# Designing a nanobody against acyl carrier protein

Target, acyl carrier protein: MNMADDVRELLKKHFWEMADDSSLSTGKQSTLPEDACEFFEEYAEKFHVDMASFNFRRYFPNEGIRFLPNAILPKYLQTDHHEPEPLTVNMLIESAKAGRWLYG

Starting nanobody (numbered sequentially along the chain): QVQLVESGGGLVQAGGSLRLSCTASGRTISDMSVAWFRQAPGKERDRVSAIYRYIPGTWYHDSVKGRFTISRDNAKNTVYLQMNSLKPEDTAVYYCAAGSRFFSPRGNEGAYWGQGTQVTVSS

All structures and binding effects described here were computed, and none was measured.

## CDR2 and CDR1

Trial 1 changed Y to H at binder position 52, in CDR2, and the variant was expected to bind less tightly than the starting design. Y52 had rested against target C37 and E41, whereas the variant could not be placed reliably. The smaller, more polar histidine may have covered that surface poorly.

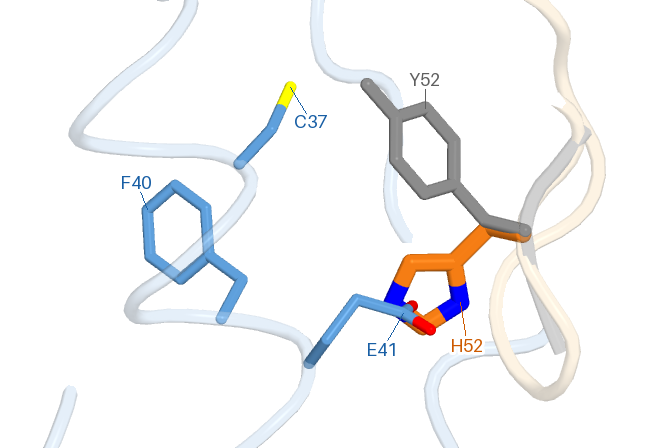
Y to H at position 52, overlaid on the earlier pose, with the old side chain gray, the new one orange and target C37, F40 and E41 blue. Throughout, dashed lines are the polar contacts of just the one model drawn; a bond that most other predictions lack is treated as absent in the text.

Trial 2 changed S to N at position 33, in CDR1, and Y to H at position 54, in CDR2. Predicted engagement with the target faded. S33 and the Y54 backbone had both hydrogen-bonded to target E41, while the Y54 ring lay along target E41, A44 and E45. The variant's position was uncertain, and neither replacement could be singled out.

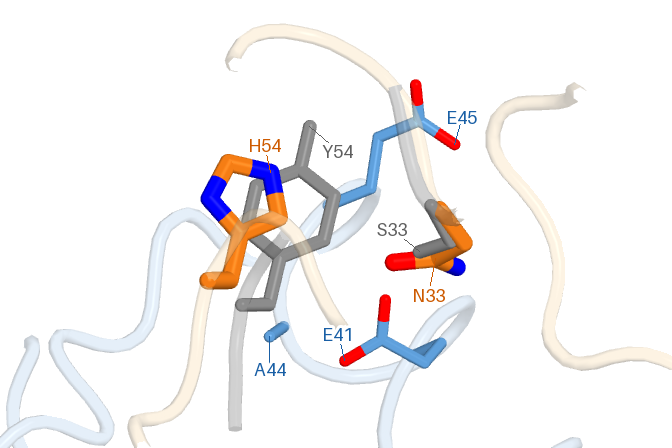
Y to H at position 54 and S to N at position 33, overlaid on the earlier pose beside target E41, A44 and E45.

Trial 3 changed G to V at position 57, in CDR2, and with it predicted binding improved. Glycine had made no lasting contact, but valine met target F56. Binder I55 also gained target F40, and binder P56 gained target M51. The added nonpolar side chain probably helped seat the loop on this hydrophobic patch. This variant became the working design.

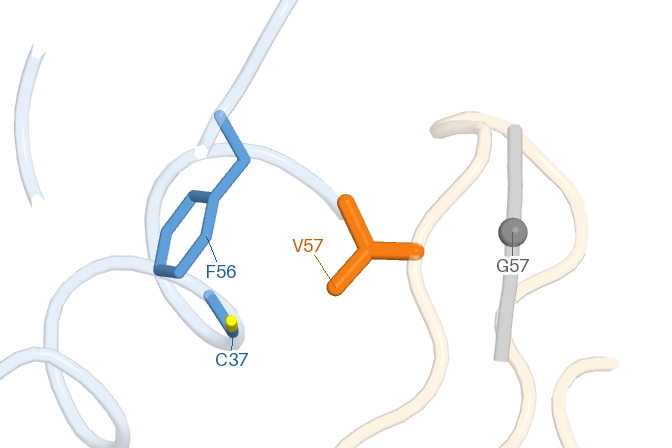
G to V at position 57, with target C37 and F56.

Trial 4 changed Y to Q at position 52 and V to M at position 57. Swapped into the working design, the pair greatly impaired predicted binding. No dependable arrangement emerged to replace Y52 on target C37 and E41 or V57 on target F56. Glutamine's polarity, methionine's length or both may have been responsible.

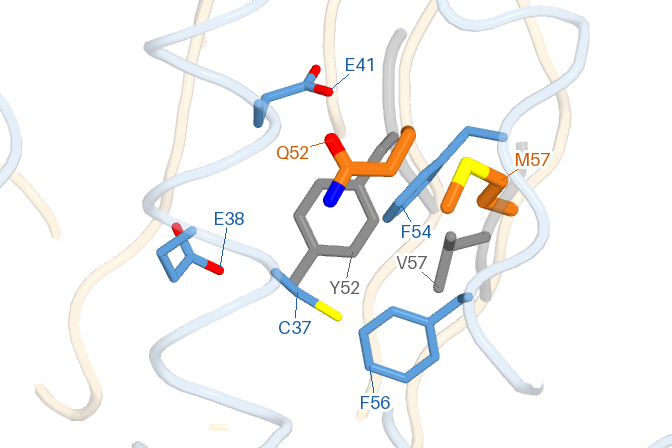
V to M at position 57 and Y to Q at position 52, overlaid on the earlier pose beside target C37, E38, E41, F54 and F56.

Trial 5 changed P to Q at position 56 and V back to G at position 57, giving a variant expected to bind less tightly. Proline had lain against target M51 and F54, while glutamine only grazed target A52. Glycine gave up target F56, and binder I55 lost target M51. A new hydrogen bond from binder Y54 to target E45 apparently did not make up for the thinner hydrophobic contact.

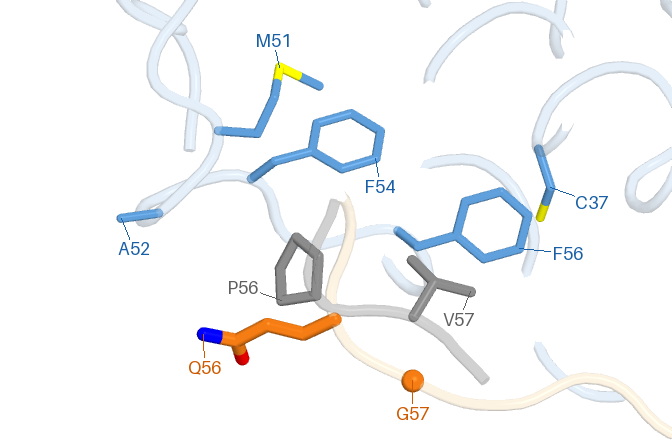
P to Q at position 56 and V to G at position 57, with target C37, M51, A52, F54 and F56.

Trial 6 changed S to F at position 33 and I to V at position 55, and predicted engagement fell sharply. S33 and the I55 backbone had bonded to target E41, and the I55 side chain had reached target C37, F40 and M51. The new complex was poorly defined. Phenylalanine lacks serine's hydroxyl and valine is shorter than isoleucine, so either could have mattered.

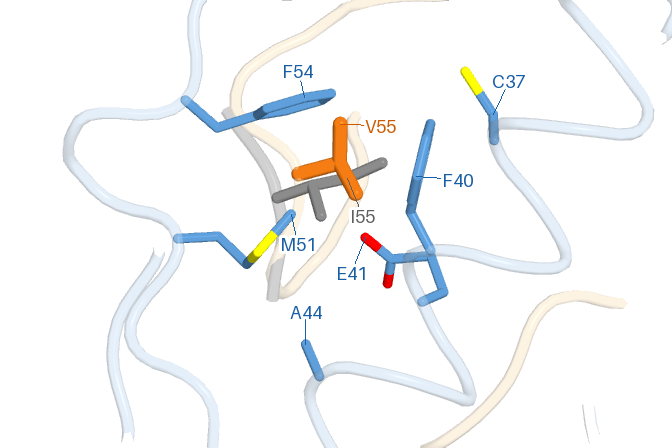
I to V at position 55, with target C37, F40, E41, A44, M51 and F54.

## CDR3 and the aromatic residues of CDR2

Trial 7 changed P to R at position 105, in CDR3, and with it predicted binding held roughly steady. Proline had no persistent partner, whereas arginine formed a salt bridge with target D35. Exposed charge pairs often gain little because water competes for both partners, which may have applied here. The working design kept proline.

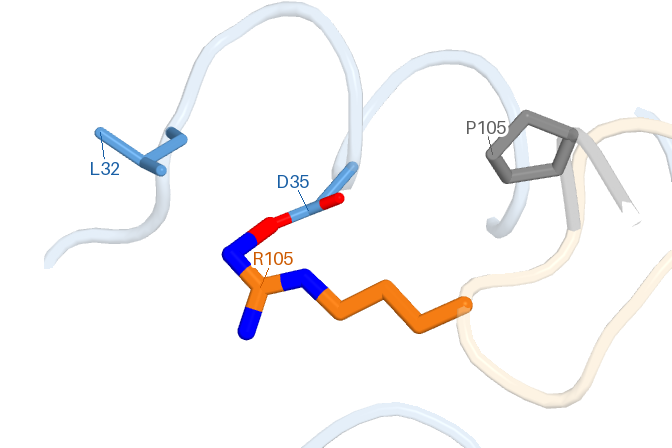
P to R at position 105, with the old binder overlaid on the new pose beside target L32 and D35.

Trial 8 changed Y to L at position 52, which left predicted binding essentially unaltered. Leucine lay against target C37 and E41 as tyrosine had. Binder Y54 and W59 gained hydrogen bonds to target E45 and E34, respectively, and binder I55 settled against target E41. Given the histidine result, nonpolar bulk seemed more important here than a ring. Tyrosine was retained.

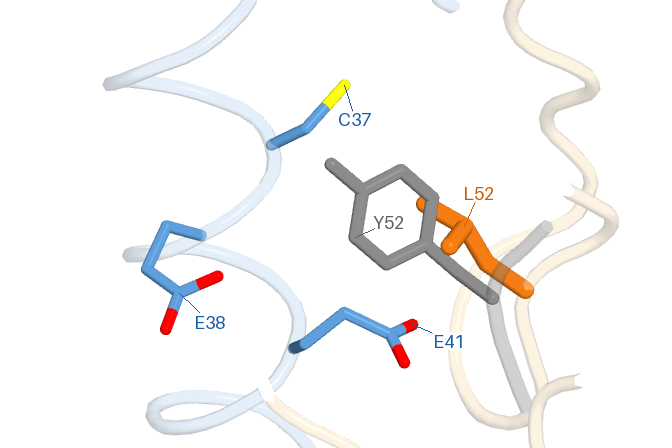
Y to L at position 52, with target C37, E38 and E41.

Trial 9 changed Y to F at position 54, and the variant was expected to bind about as well as the working design. The backbone bond to target E41 survived, and the ring still covered target E41 and E45, though no longer A44. The tyrosine hydroxyl therefore appeared dispensable. The replacement was not adopted.

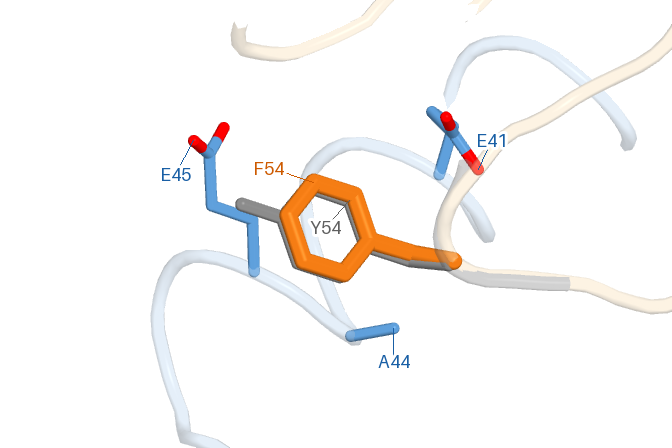
Y to F at position 54, with target E41, A44 and E45.

Trial 10 changed Y to K at position 52 and F to N at position 103, in CDR3. Predicted engagement dropped steeply. The two rings had leaned on target C37 and E41 and on target E38, respectively, and without them no trustworthy placement was found. Lysine might seem to suit an acidic surface, but glutamates also have nonpolar stems, which the rings had probably been covering.

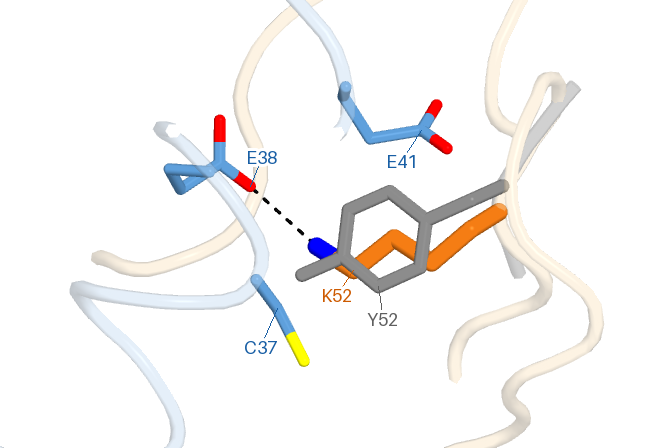
Y to K at position 52, with target C37, E38 and E41.

Trial 11 changed S to F at position 100, in CDR3, and with it predicted binding stayed about level. Serine had only brushed target E45, and phenylalanine found no regular partner, although the backbone of binder F103 gained a hydrogen bond to target E38. Bulk seemed to add little without a surface to rest on, and serine stayed.

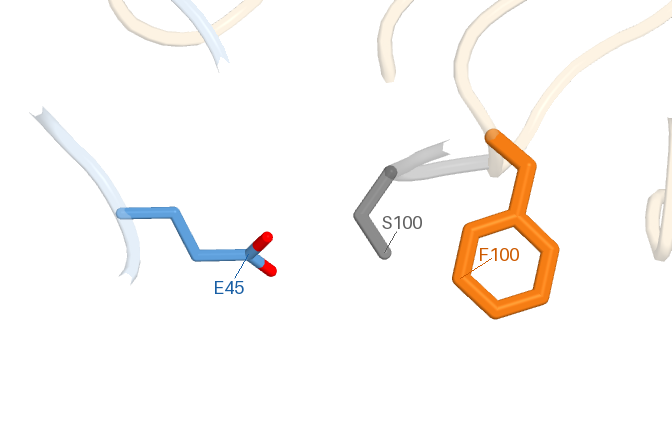
S to F at position 100, with target E45.

Trial 12 changed Y to R at position 52 and F to Y at position 103, which together severely impaired predicted binding. Y52 had covered target C37 and E41, and F103 target E38, but the variant's contacts could not be established. Since position 103 stayed aromatic, suspicion fell on the charge at position 52, although it was not tested alone.

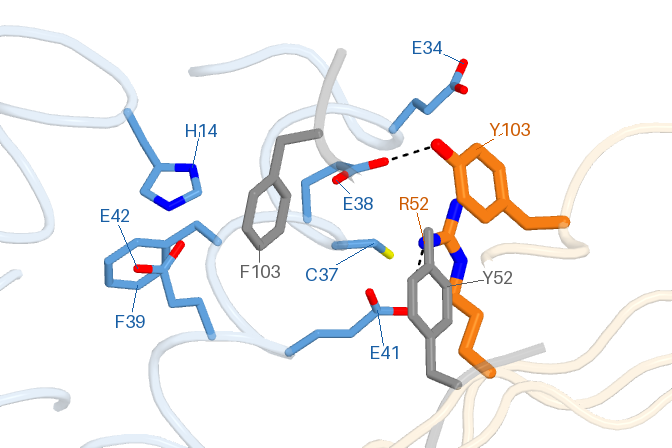
Y to R at position 52 and F to Y at position 103, with target H14, E34, C37, E38, F39, E41 and E42.

## The loops along the acidic helix

Trial 13 changed Y to L at position 54 and P to N at position 56, yielding a variant expected to bind more tightly. Leucine kept the backbone bond to target E41 and the contacts with target E41, A44 and E45. Asparagine only skimmed target M51 and A52, where proline had pressed on target M51 and F54. Binder framework residue R47 gained a hydrogen bond to the backbone of target E34. These contacts did not clearly explain the gain or apportion it, and both replacements entered the working design.

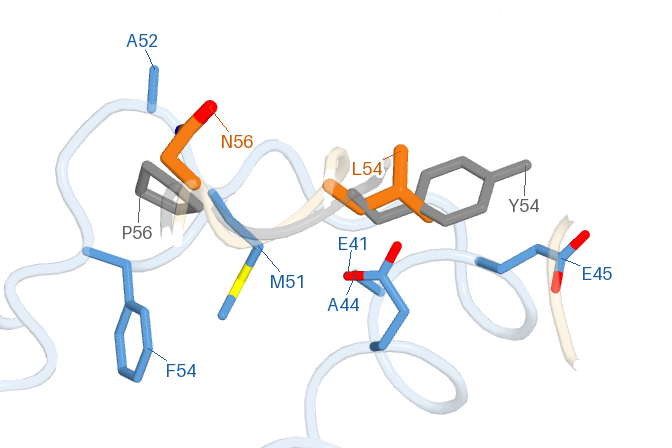
Y to L at position 54 and P to N at position 56, with target E41, A44, E45, M51, A52 and F54.

Trial 14 changed L back to Y at position 54 and P to Y at position 105, and predicted engagement weakened. Y54 made the same contacts as leucine, with target E41, A44 and E45. Y105 lay against target E38, whereas proline had scarcely reached target H14. No lost interaction accounted for the decline.

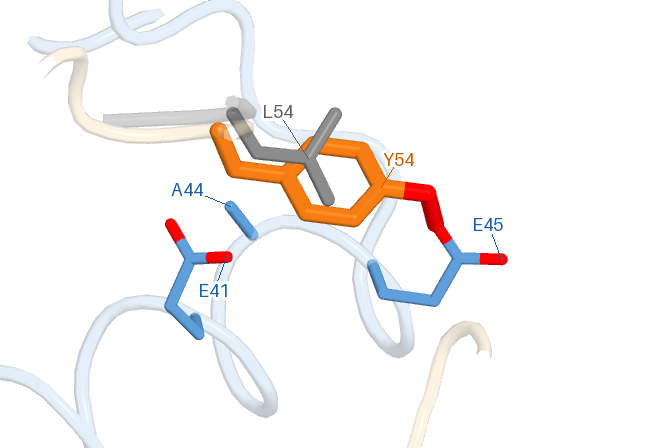
L to Y at position 54, with target E41, A44 and E45.

Trial 15 changed S to N at position 33 and S to R at position 104, in CDR3. With these, predicted binding weakened. Asparagine preserved the hydrogen bond to target E41, but R104 lost the backbone bond that serine had made to target E38. Binder S100 also lost a hydrogen bond to target E45. New contacts from binder I55 to target E41 and from binder F102 to target E38 apparently fell short of compensating. The losses suggested a disturbed CDR3, without clearing N33.

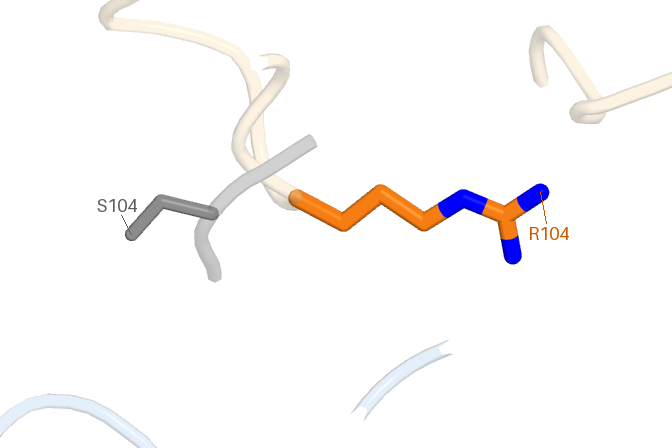
S to R at position 104, with the old binder overlaid on the new pose and no target residue near enough to draw.

Trial 16 changed Y to R at position 52 and I to T at position 55, a combination that badly impaired predicted binding. Y52 had by then contacted target C37, E38 and E41 and hydrogen-bonded to E38. I55 had nestled among target C37, F40, M51 and F54, its backbone bonded to target E41. No reliable complex was obtained, plausibly because both nonpolar anchors had given way to charged or polar groups.

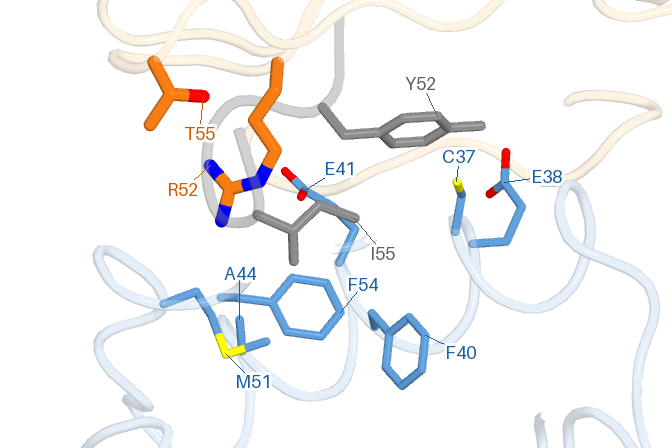
Y to R at position 52 and I to T at position 55, overlaid on the earlier pose beside target C37, E38, F40, E41, A44, M51 and F54.

## Around target E34, E41 and E42

Trial 17 changed W to R at position 59, in CDR2, and R to T at position 101, in CDR3. The variant was expected to bind more tightly. Tryptophan had simply rested on target E34, whereas arginine formed a salt bridge with it and lay along target C37 and F56. T101 still touched target E42 but gave up the salt bridges to target E42 and E45. An arginine able to use both its charged tip and its nonpolar stem may have outweighed that loss, though neither replacement was isolated. Both joined the working design.

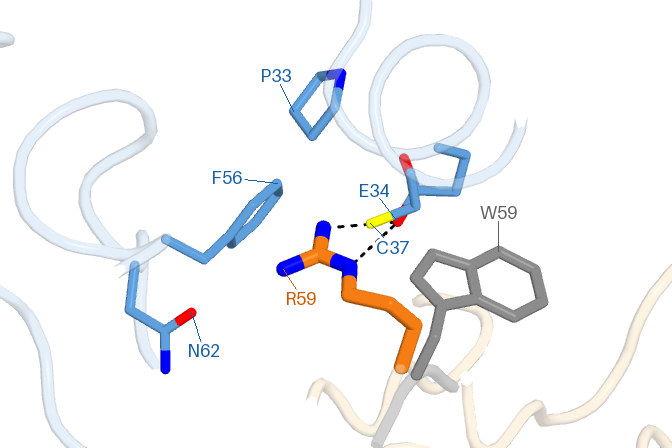
W to R at position 59, with target P33, E34, C37, F56 and N62.

Trial 18 changed S to D at position 33, and predicted engagement fell sharply. Serine had hydrogen-bonded to target E41, while the aspartate variant had no well-defined placement. Aspartate is normally negative and cannot donate that bond, so it probably repelled the glutamate. Neutral asparagine, similar in size, had kept the bond in trial 15.

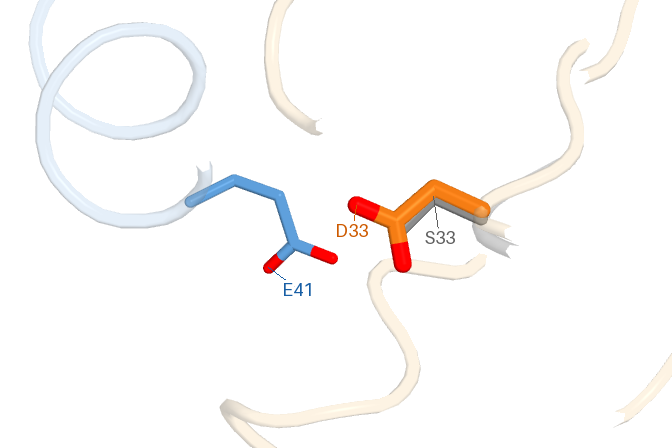
S to D at position 33, overlaid on the earlier pose beside target E41.

Trial 19 changed L to F at position 54, and with it predicted binding weakened. Phenylalanine kept the backbone bond to target E41 and the contacts with target E41, A44 and E45, but binder F102 lost its backbone bond to target E38. Together with trials 9, 13 and 14, this suggested that leucine fitted here better than either phenylalanine or tyrosine.

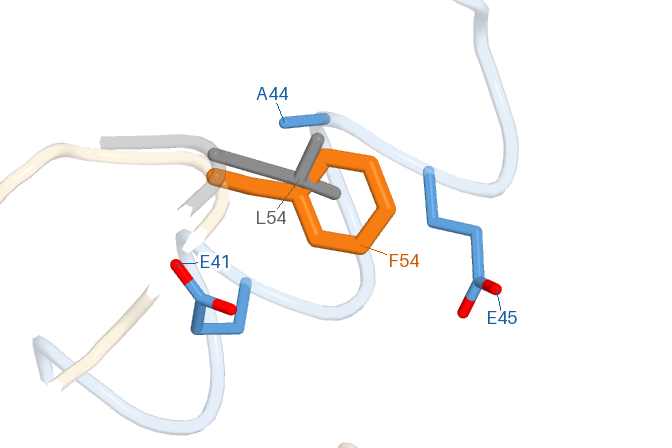
L to F at position 54, with target E41, A44 and E45.

## The whole interface

The best design overall came from trial 17 and carried L54, N56, V57, R59 and T101. It was predicted to bind far better than the starting nanobody, with a confidently modelled interface.

Final sequence: QVQLVESGGGLVQAGGSLRLSCTASGRTISDMSVAWFRQAPGKERDRVSAIYRLINVTRYHDSVKGRFTISRDNAKNTVYLQMNSLKPEDTAVYYCAAGSTFFSPRGNEGAYWGQGTQVTVSS

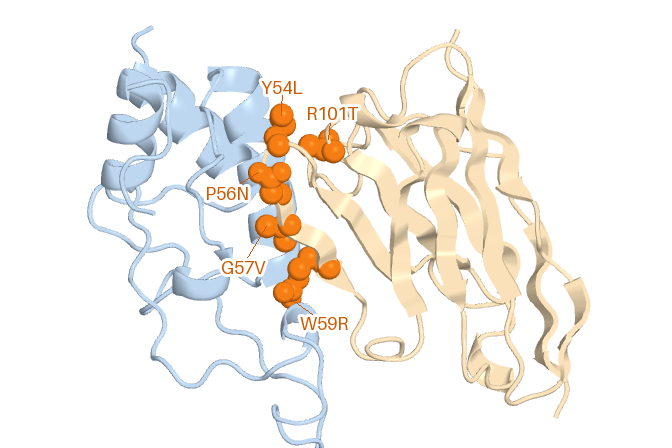
The final complex, with the target pale blue, the binder pale orange and side chains that differ from the start as orange spheres.

The predictions favored a binder organized around target E41, which took hydrogen bonds from binder S33 and the backbone of positions 53 to 55. Around it they favored nonpolar cover: tyrosine or leucine at position 52 over target C37 and E41, leucine at 54 over target A44 and E45, isoleucine at 55 among target F40, M51 and F54, and valine at 57 against target F56.

Positive charge appeared in the best design where binder R59 met target E34 and binder R47 met target E38. CDR3 followed the same acidic stretch, with S100 bonded to target E45, T101 against target E42, and F102 and F103 bonded through their backbones to target E38.

The predictions disfavored negative charge at binder position 33, histidine at 52 and phenylalanine in place of L54. Variants with a charged or amide side chain at 52, or a smaller one at 55, also fared poorly, though each carried a second replacement. Acidic as this surface was, an extra salt bridge alone brought no predicted gain, and the favored designs kept their nonpolar contacts and the bonds to target E41.